# Nanobody variants against dynein light chain

The starting design is a 122-residue nanobody that sits on dynein light chain from Protostomia, with its CDR2 and CDR3 loops against a charge-rich patch of helices, loops and a strand.

Target sequence: MNNSVIKNADMSHQMQKHALAVGIDSVRKYELEKDIADQLKKEFDTRYGPTWHCIVGRNFGSSVTHEPDSFIYFYVEKYAVLLYKSG

Starting binder sequence: QVQLQESGGGLVQPGGSLRLSCAASGFSLSDYAVSWVRQAPGEGREWVSLIRGDFDFKYYADSVKGRFTIARDNVKNTLYLLMDSLKSDDTAVYYCARPEGRSAPMDELGYWGQGTQVTVSS

Co-folded model of the target and the binder:
Amino acid sequence: MNNSVIKNADMSHQMQKHALAVGIDSVRKYELEKDIADQLKKEFDTRYGPTWHCIVGRNFGSSVTHEPDSFIYFYVEKYAVLLYKSG
Amino acid sequence: QVQLQESGGGLVQPGGSLRLSCAASGFSLSDYAVSWVRQAPGEGREWVSLIRGDFDFKYYADSVKGRFTIARDNVKNTLYLLMDSLKSDDTAVYYCARPEGRSAPMDELGYWGQGTQVTVSS
Repeated sequence: MNNSVIKNADMSHQMQKHALAVGIDSVRKYELEKDIADQLKKEFDTRYGPTWHCIVGRNFGSSVTHEPDSFIYFYVEKYAVLLYKSG
Repeated sequence: QVQLQESGGGLVQPGGSLRLSCAASGFSLSDYAVSWVRQAPGEGREWVSLIRGDFDFKYYADSVKGRFTIARDNVKNTLYLLMDSLKSDDTAVYYCARPEGRSAPMDELGYWGQGTQVTVSS
């Protein structure tokens, strides 16, 4: 709770837990938002198949079309993380 | 040329306080995560604290949480470690260190200072 919170998800609970775990690890490992996003995208492409997209930032709006059961929007510390599969 | 220079170490009694400084040149502290790492005699290096460059978010090892405070002065380009409630276990050489580049993992430190000795003894 103190390190992360899910804001919106269309995703299995196991995948949600995995996204949070990778998100926490990536935020603690990489400085730049683009490198955090790259790590999450690559992990999800590897584990669940392509094609995942990830945006990491502090304050942004988004509108995306995603496949069923393949969307999560969550925070890790002050980073907002959008992770979804499309294509 | 990237350089890091620690200072402020010394001998202090248990329960005492000390402020370490790390003067940075050749890069801006606001652009990189920078860490304090310590090494006790005969032991490996232990990560102590980190402050992120892209914002003022601070991380601490469990062993120092609540006692140590990391801080940055962007005008002086200087990193600090404010150490309170010092214990004998805190005796070590303290280094400040930075990753090789902004995309390198923050725990893969490529630039190091020479270190400053902190000794906690009655």

Numbering is sequential along each chain and follows no antibody scheme. In CDR2, Arg52 hydrogen-bonds to the target's Tyr79 and to the backbone of its Val27, Tyr30 and Glu31. Binder Phe55, Phe57 and Tyr59 cover target Arg58 and Glu77 to Tyr79. In CDR3, Arg102, Ser103, Pro105 and Met106 follow the target from Arg28 to Asp35.

Every statement about binding rests on a predicted score for a modelled structure, with nothing measured. Each design is made from and compared with the baseline, the best design so far.

## 1. G53A and D54Q

G53A with D54Q improves predicted binding, and both changes enter the baseline. Each position keeps its backbone hydrogen bond to target Glu31. Ala53 adds packing against that glutamate, while Gln54 removes a negative charge beside it. Closer fit and reduced repulsion may both contribute.

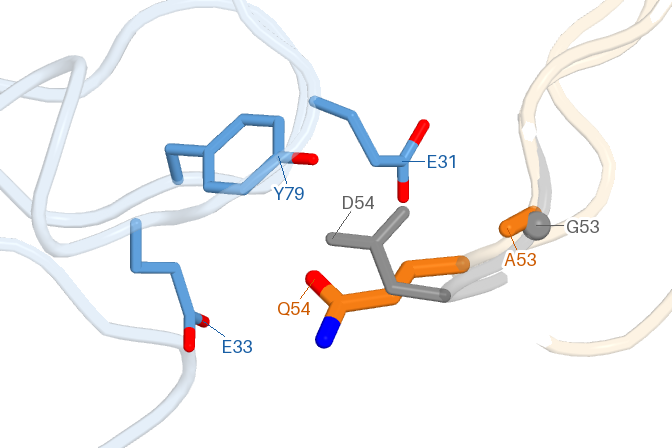
G53A and D54Q near target Glu31, Glu33 and Tyr79, with old side chains gray, new ones orange and target residues blue. Only one of the repeated predictions is pictured each time, with dashes for its possible hydrogen bonds; the text follows the consensus of the predictions, so the two can differ.

## 2. R102Y and S103G

With R102Y and S103G, the design is inferior by the score and is set aside. Tyr102 rests on target Leu32 as arginine does, but Gly103 loses serine's hydrogen bonds to target Lys34 and Asp35. The missing hydroxyl is a plausible cause.

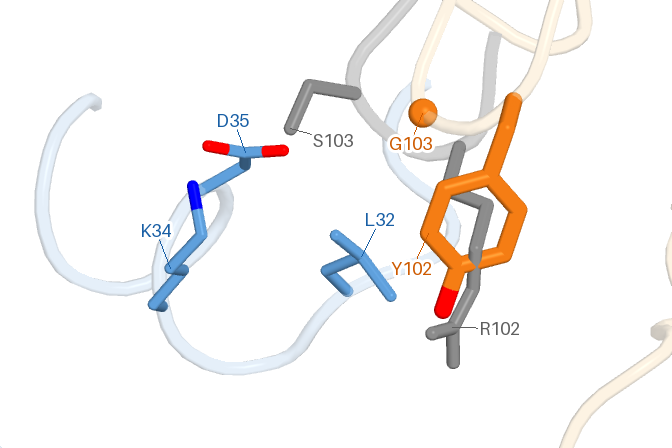
R102Y and S103G beside target Leu32, Lys34 and Asp35.

## 3. R52H and F57E

R52H and F57E make the nanobody far less likely to bind, by the model, which cannot place it reliably. Histidine is probably too short for Arg52's hydrogen bonds to the target backbone. Glutamate also puts a negative charge where Phe57 lies against target Glu77 and Lys78.

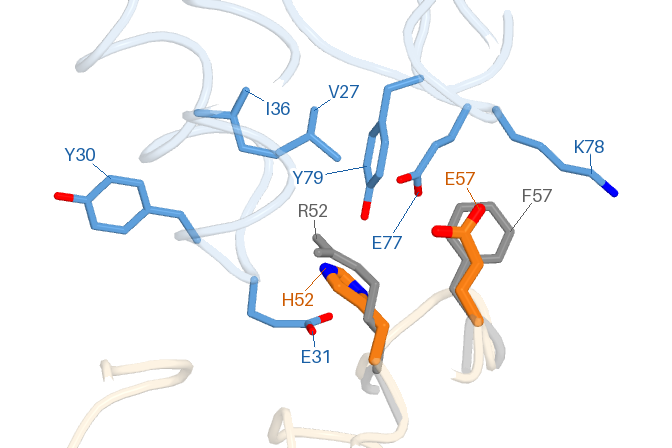
R52H and F57E laid onto the baseline pose, near target Val27, Glu31, Glu77 and Tyr79.

## 4. Q54S and F57L

The pair Q54S and F57L is predicted to be helpful and is carried forward. Ser54 keeps the backbone bond to target Glu31 and adds another hydrogen bond, its hydroxyl being a natural partner for a carboxylate. Leu57 covers target Glu77 and Lys78 as phenylalanine does, suggesting that a ring is unnecessary there.

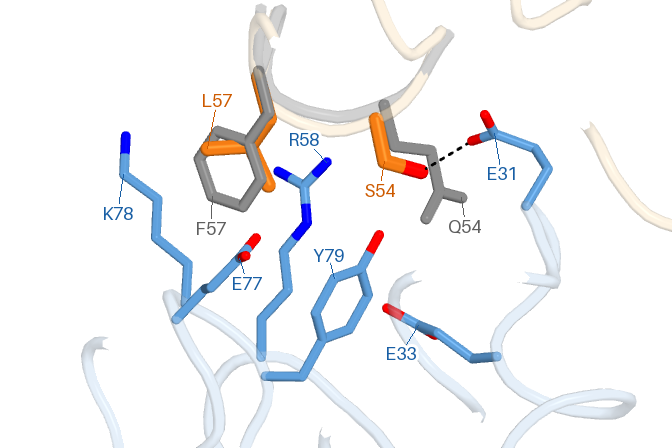
Q54S and F57L with target Glu31, Glu77 and Lys78.

## 5. S54R and F55N

S54R and F55N reduce predicted binding, so the baseline stands. Arg54 trades serine's extra bond to target Glu31 for a salt bridge with target Glu33. Asn55 hydrogen-bonds to target Tyr79 but gives up phenylalanine's packing across Arg58, Lys78 and Tyr79. The new polar contacts apparently do not replace that broad nonpolar cover.

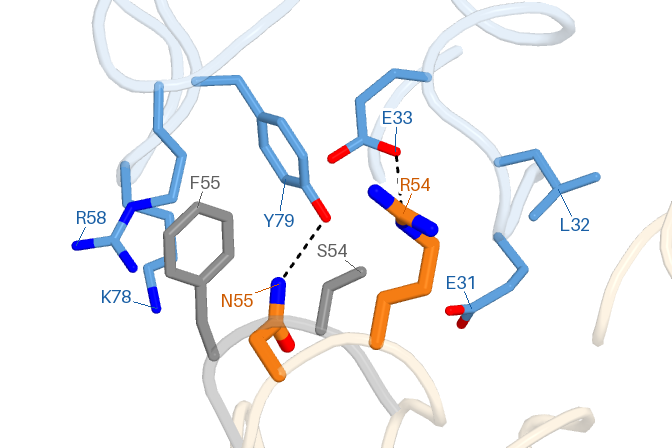
S54R and F55N among target Glu31, Glu33, Arg58, Lys78 and Tyr79.

## 6. R52P and S103Y

The design carrying R52P and S103Y is far inferior by the score, and its position on the target is uncertain. Proline cannot donate arginine's hydrogen bonds and may distort CDR2. Tyrosine may be too large for the spot where Ser103 meets target Lys34 and Asp35.

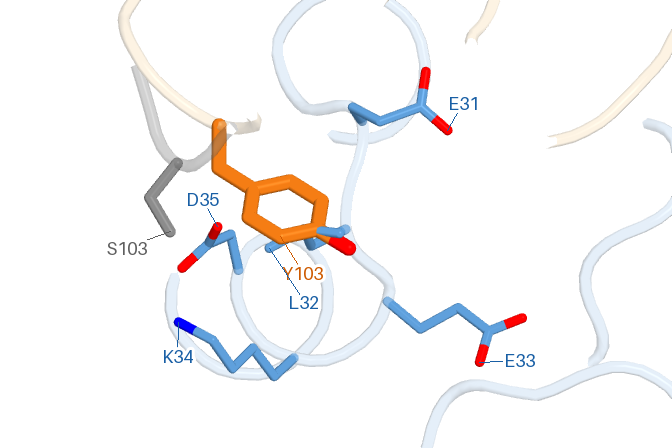
S103Y superimposed on the baseline pose, by target Leu32, Lys34 and Asp35.

## 7. A33Y and F55W

Together, A33Y and F55W are predicted to be very harmful. In the baseline, binder Ala33 in CDR1 only grazes target Glu31, and Phe55 fits against target Arg58, Lys78 and Tyr79. Both replacements are larger, so crowding is possible, but there is no dependable structure to confirm it.

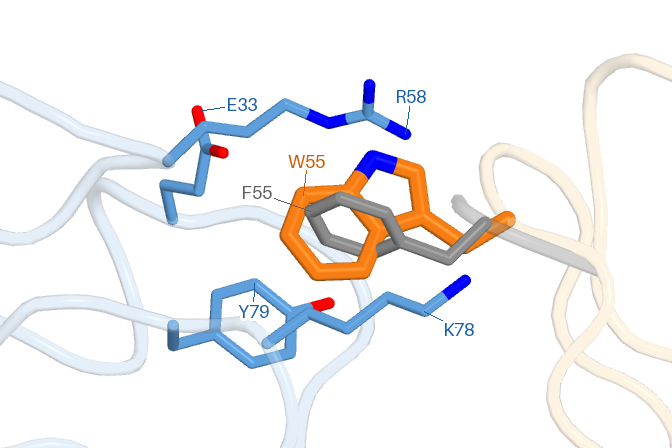
F55W near target Arg58, Lys78 and Tyr79.

## 8. L57F and M106G

After L57F and M106G, predicted binding is greatly reduced. Gly106 keeps the backbone bond to target Lys29 but loses methionine's packing along Arg28 to Glu31. Binder Tyr59 also lets go of target Glu77. Phe57 still packs against the target and appears in earlier baselines, so the missing methionine is the likelier cause.

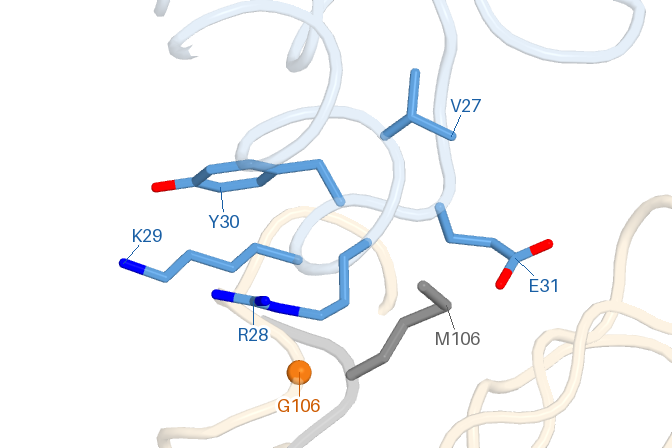
M106G alongside target Val27 to Glu31.

## 9. A33D and Y59W

A33D plus Y59W leaves the design much less likely to bind, by the model, with no trustworthy placement. Binder Asp33 could repel target Glu31. Tryptophan may not reproduce Tyr59's fit against target Arg28 and Glu77.

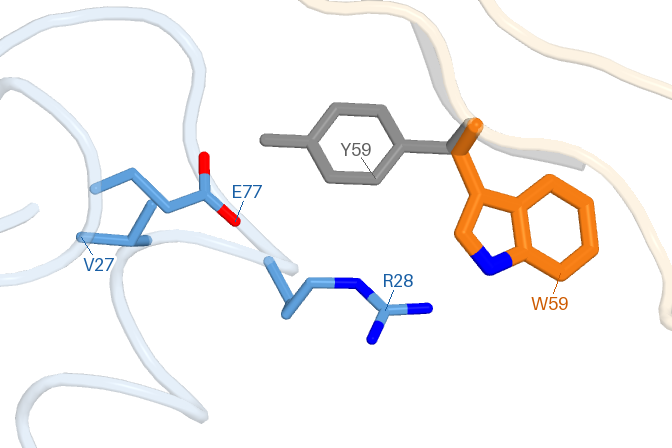
Y59W laid onto the baseline pose, with target Val27, Arg28 and Glu77.

## 10. L57Q and R102M

L57Q and R102M leave predicted binding essentially unchanged and are not adopted. Met102 takes over arginine's packing on target Leu32, suggesting that this position needs carbon surface more than charge. Gln57 loses most of leucine's contact with target Glu77 and Lys78, at little apparent cost.

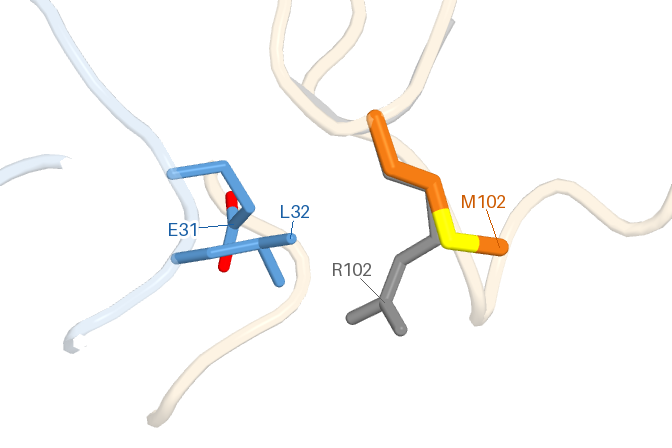
R102M next to target Glu31 and Leu32.

## 11. S54D and R102G

Combining S54D and R102G gives a design that is far inferior by the score. Asp54 gains a salt bridge to target Arg58, but loses the hydrogen bonds to Glu31 and sits near the like charge of target Glu33. Gly102 has no side chain to lay on target Leu32. Either change could explain the drop.

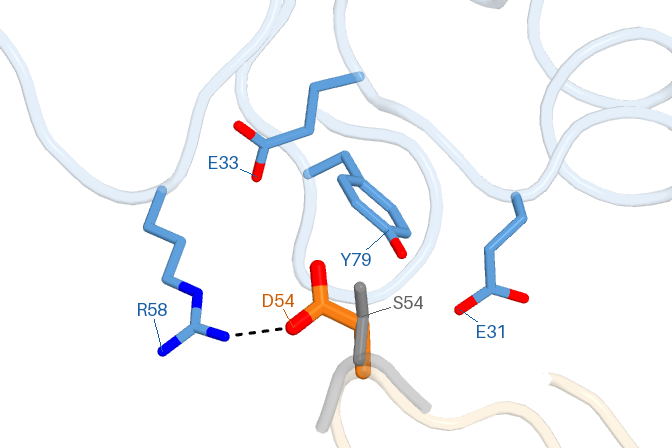
S54D among target Glu31, Glu33, Arg58 and Tyr79.

## 12. S103R and P105L

S103R with P105L is predicted to be strongly harmful, and no clear binding arrangement emerges. Arginine may not fit where the small Ser103 bonds to target Lys34 and Asp35. Leucine replaces a proline that rests on target Tyr30 and may help hold CDR3 in shape.

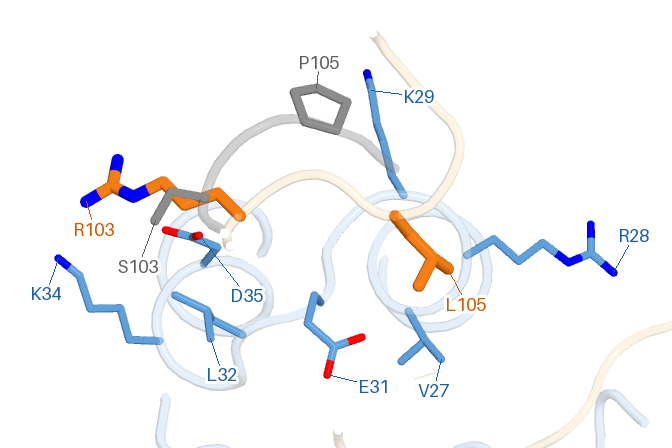
S103R and P105L near target Lys29, Glu31, Lys34 and Asp35.

## 13. R52Y and M106Q

R52Y and M106Q sharply reduce predicted binding, leaving the placement unresolved. A rigid tyrosine is unlikely to match Arg52's several hydrogen bonds. Glutamine is about as long as Met106, but its polar end may lie less well along target Arg28 to Glu31.

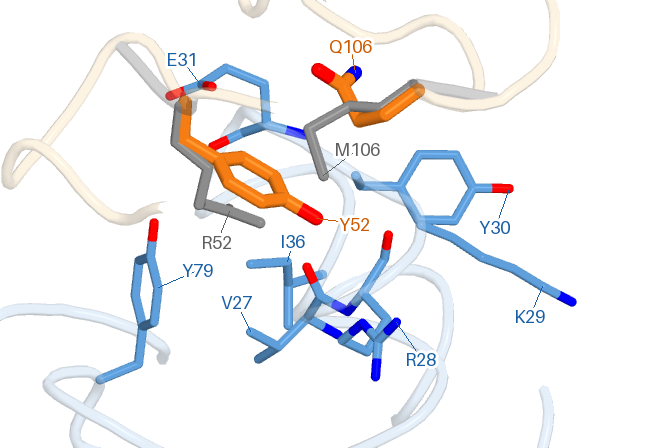
R52Y and M106Q overlaid on the baseline pose, with target Val27 to Glu31 and Tyr79.

## 14. R52S and S103G

With R52S and S103G, the nanobody is less likely to bind, by the model. Ser52 loses arginine's bonds to the target backbone and Tyr79, and Gly103 loses those to target Lys34 and Asp35. The drop is smaller than in the designs with histidine, proline or tyrosine at binder position 52. Serine may be easier to accommodate, although the accompanying changes differ too.

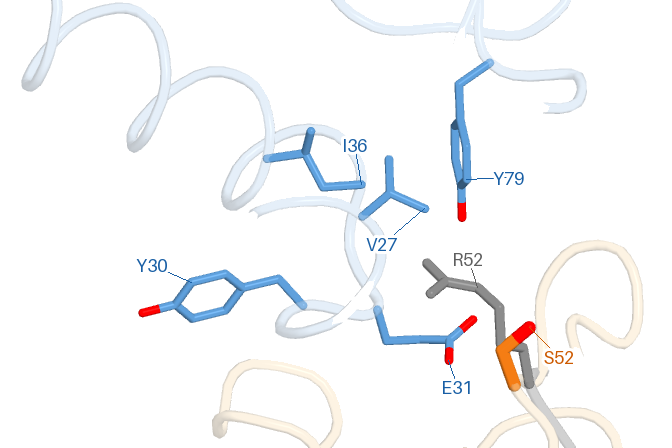
R52S with target Val27, Tyr30, Glu31 and Tyr79.

## 15. A33G and S54Q

A33G and S54Q give a design that is superior by the score and becomes the baseline. Binder Gly33 forms a backbone hydrogen bond to target Glu31, perhaps because losing the methyl allows a closer approach. Gln54 exchanges serine's extra Glu31 bond for packing and a hydrogen bond with target Tyr79. Binder Arg52 gains a salt bridge to Glu31, while Tyr59 leaves target Glu77. Design 4 improves with the reverse change at 54, so glutamine's value may depend on its neighbours.

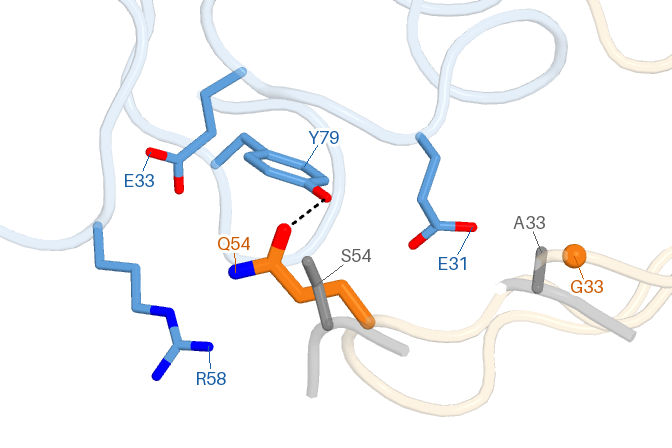
A33G and S54Q near target Glu31, Glu33, Arg58 and Tyr79.

## 16. Y32K and F55L

Y32K and F55L together are predicted to be very harmful, and the complex cannot be modelled with confidence. Leucine may cover target Arg58, Lys78 and Tyr79 less well than the flat Phe55 ring. Binder Tyr32 only brushes target Glu31, so its contacts explain little.

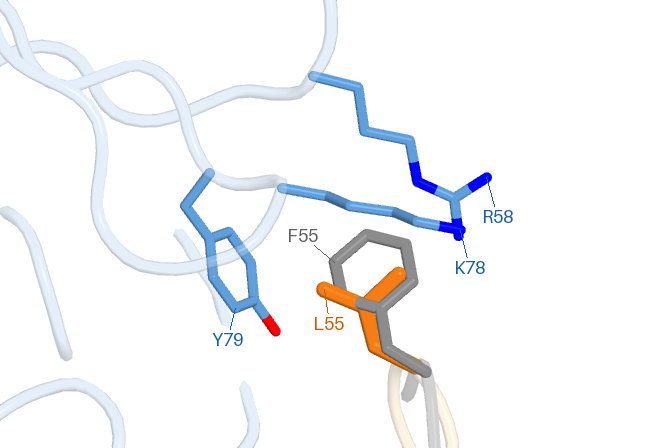
F55L laid onto the baseline pose, beside target Arg58, Lys78 and Tyr79.

## 17. Q54S and D107F

With Q54S and D107F, predicted binding is reduced, and neither change is kept. Ser54 regains its extra bond to target Glu31 but loses glutamine's contacts with Tyr79. Phe107 adds packing on target Arg28, yet removes a negative charge near target Lys29 that may be useful despite scant direct contact.

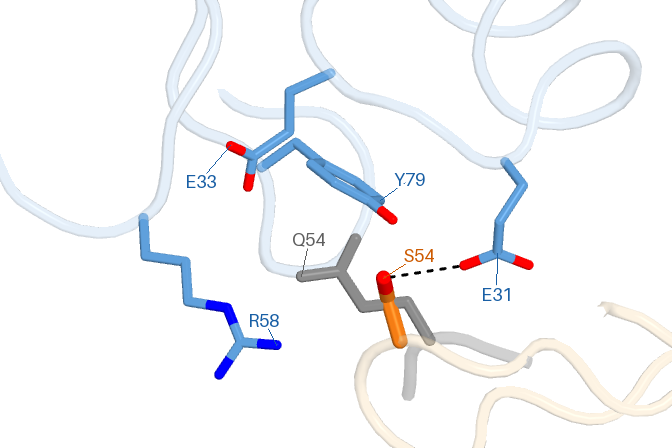
Q54S with target Glu31, Glu33, Arg58 and Tyr79.

## The best design and what the target wants

Design 15 is the best overall and is far more likely to bind than the start, by the model. It carries A33G, G53A, D54Q and F57L, and its interface is predicted with confidence.

Final binder sequence: QVQLQESGGGLVQPGGSLRLSCAASGFSLSDYGVSWVRQAPGEGREWVSLIRAQFDLKYYADSVKGRFTIARDNVKNTLYLLMDSLKSDDTAVYYCARPEGRSAPMDELGYWGQGTQVTVSS

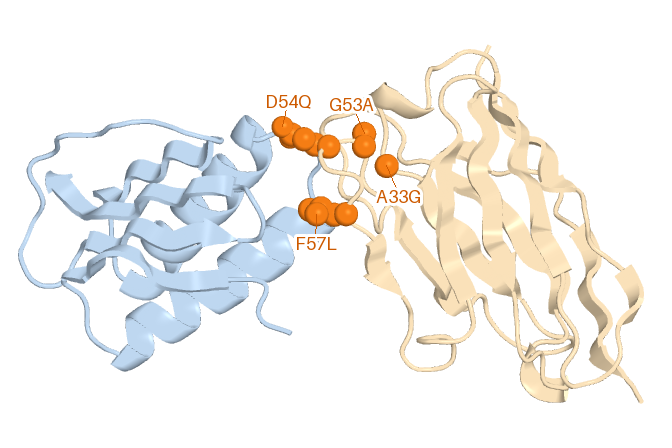
The final complex, with the target pale blue, the binder pale orange and side chains that differ from the start as orange spheres.

The predictions favor a binder that surrounds target Glu31, with backbone hydrogen bonds from binder positions 33, 53 and 54 and an Arg52 that also reaches the target backbone and Tyr79. They favor small residues at 33 and 53, and a neutral polar one at 54. Because changes come in pairs, these individual roles are inferences.

Around that centre, the favored binder has Phe55 over target Arg58, Lys78 and Tyr79, Met106 along target Lys29 and Glu31, Pro105 on target Tyr30, and Ser103 bonded to target Lys34 and Asp35. Binder positions 57 and 102 look more tolerant, provided 102 can still pack against target Leu32.

The predictions disfavor replacing Arg52 or Phe55, adding bulk at binder positions 33 or 103, and cutting 102, 103 or 106 back to glycine. They also disfavor acidic side chains facing the target's Glu31, Glu33 or Glu77.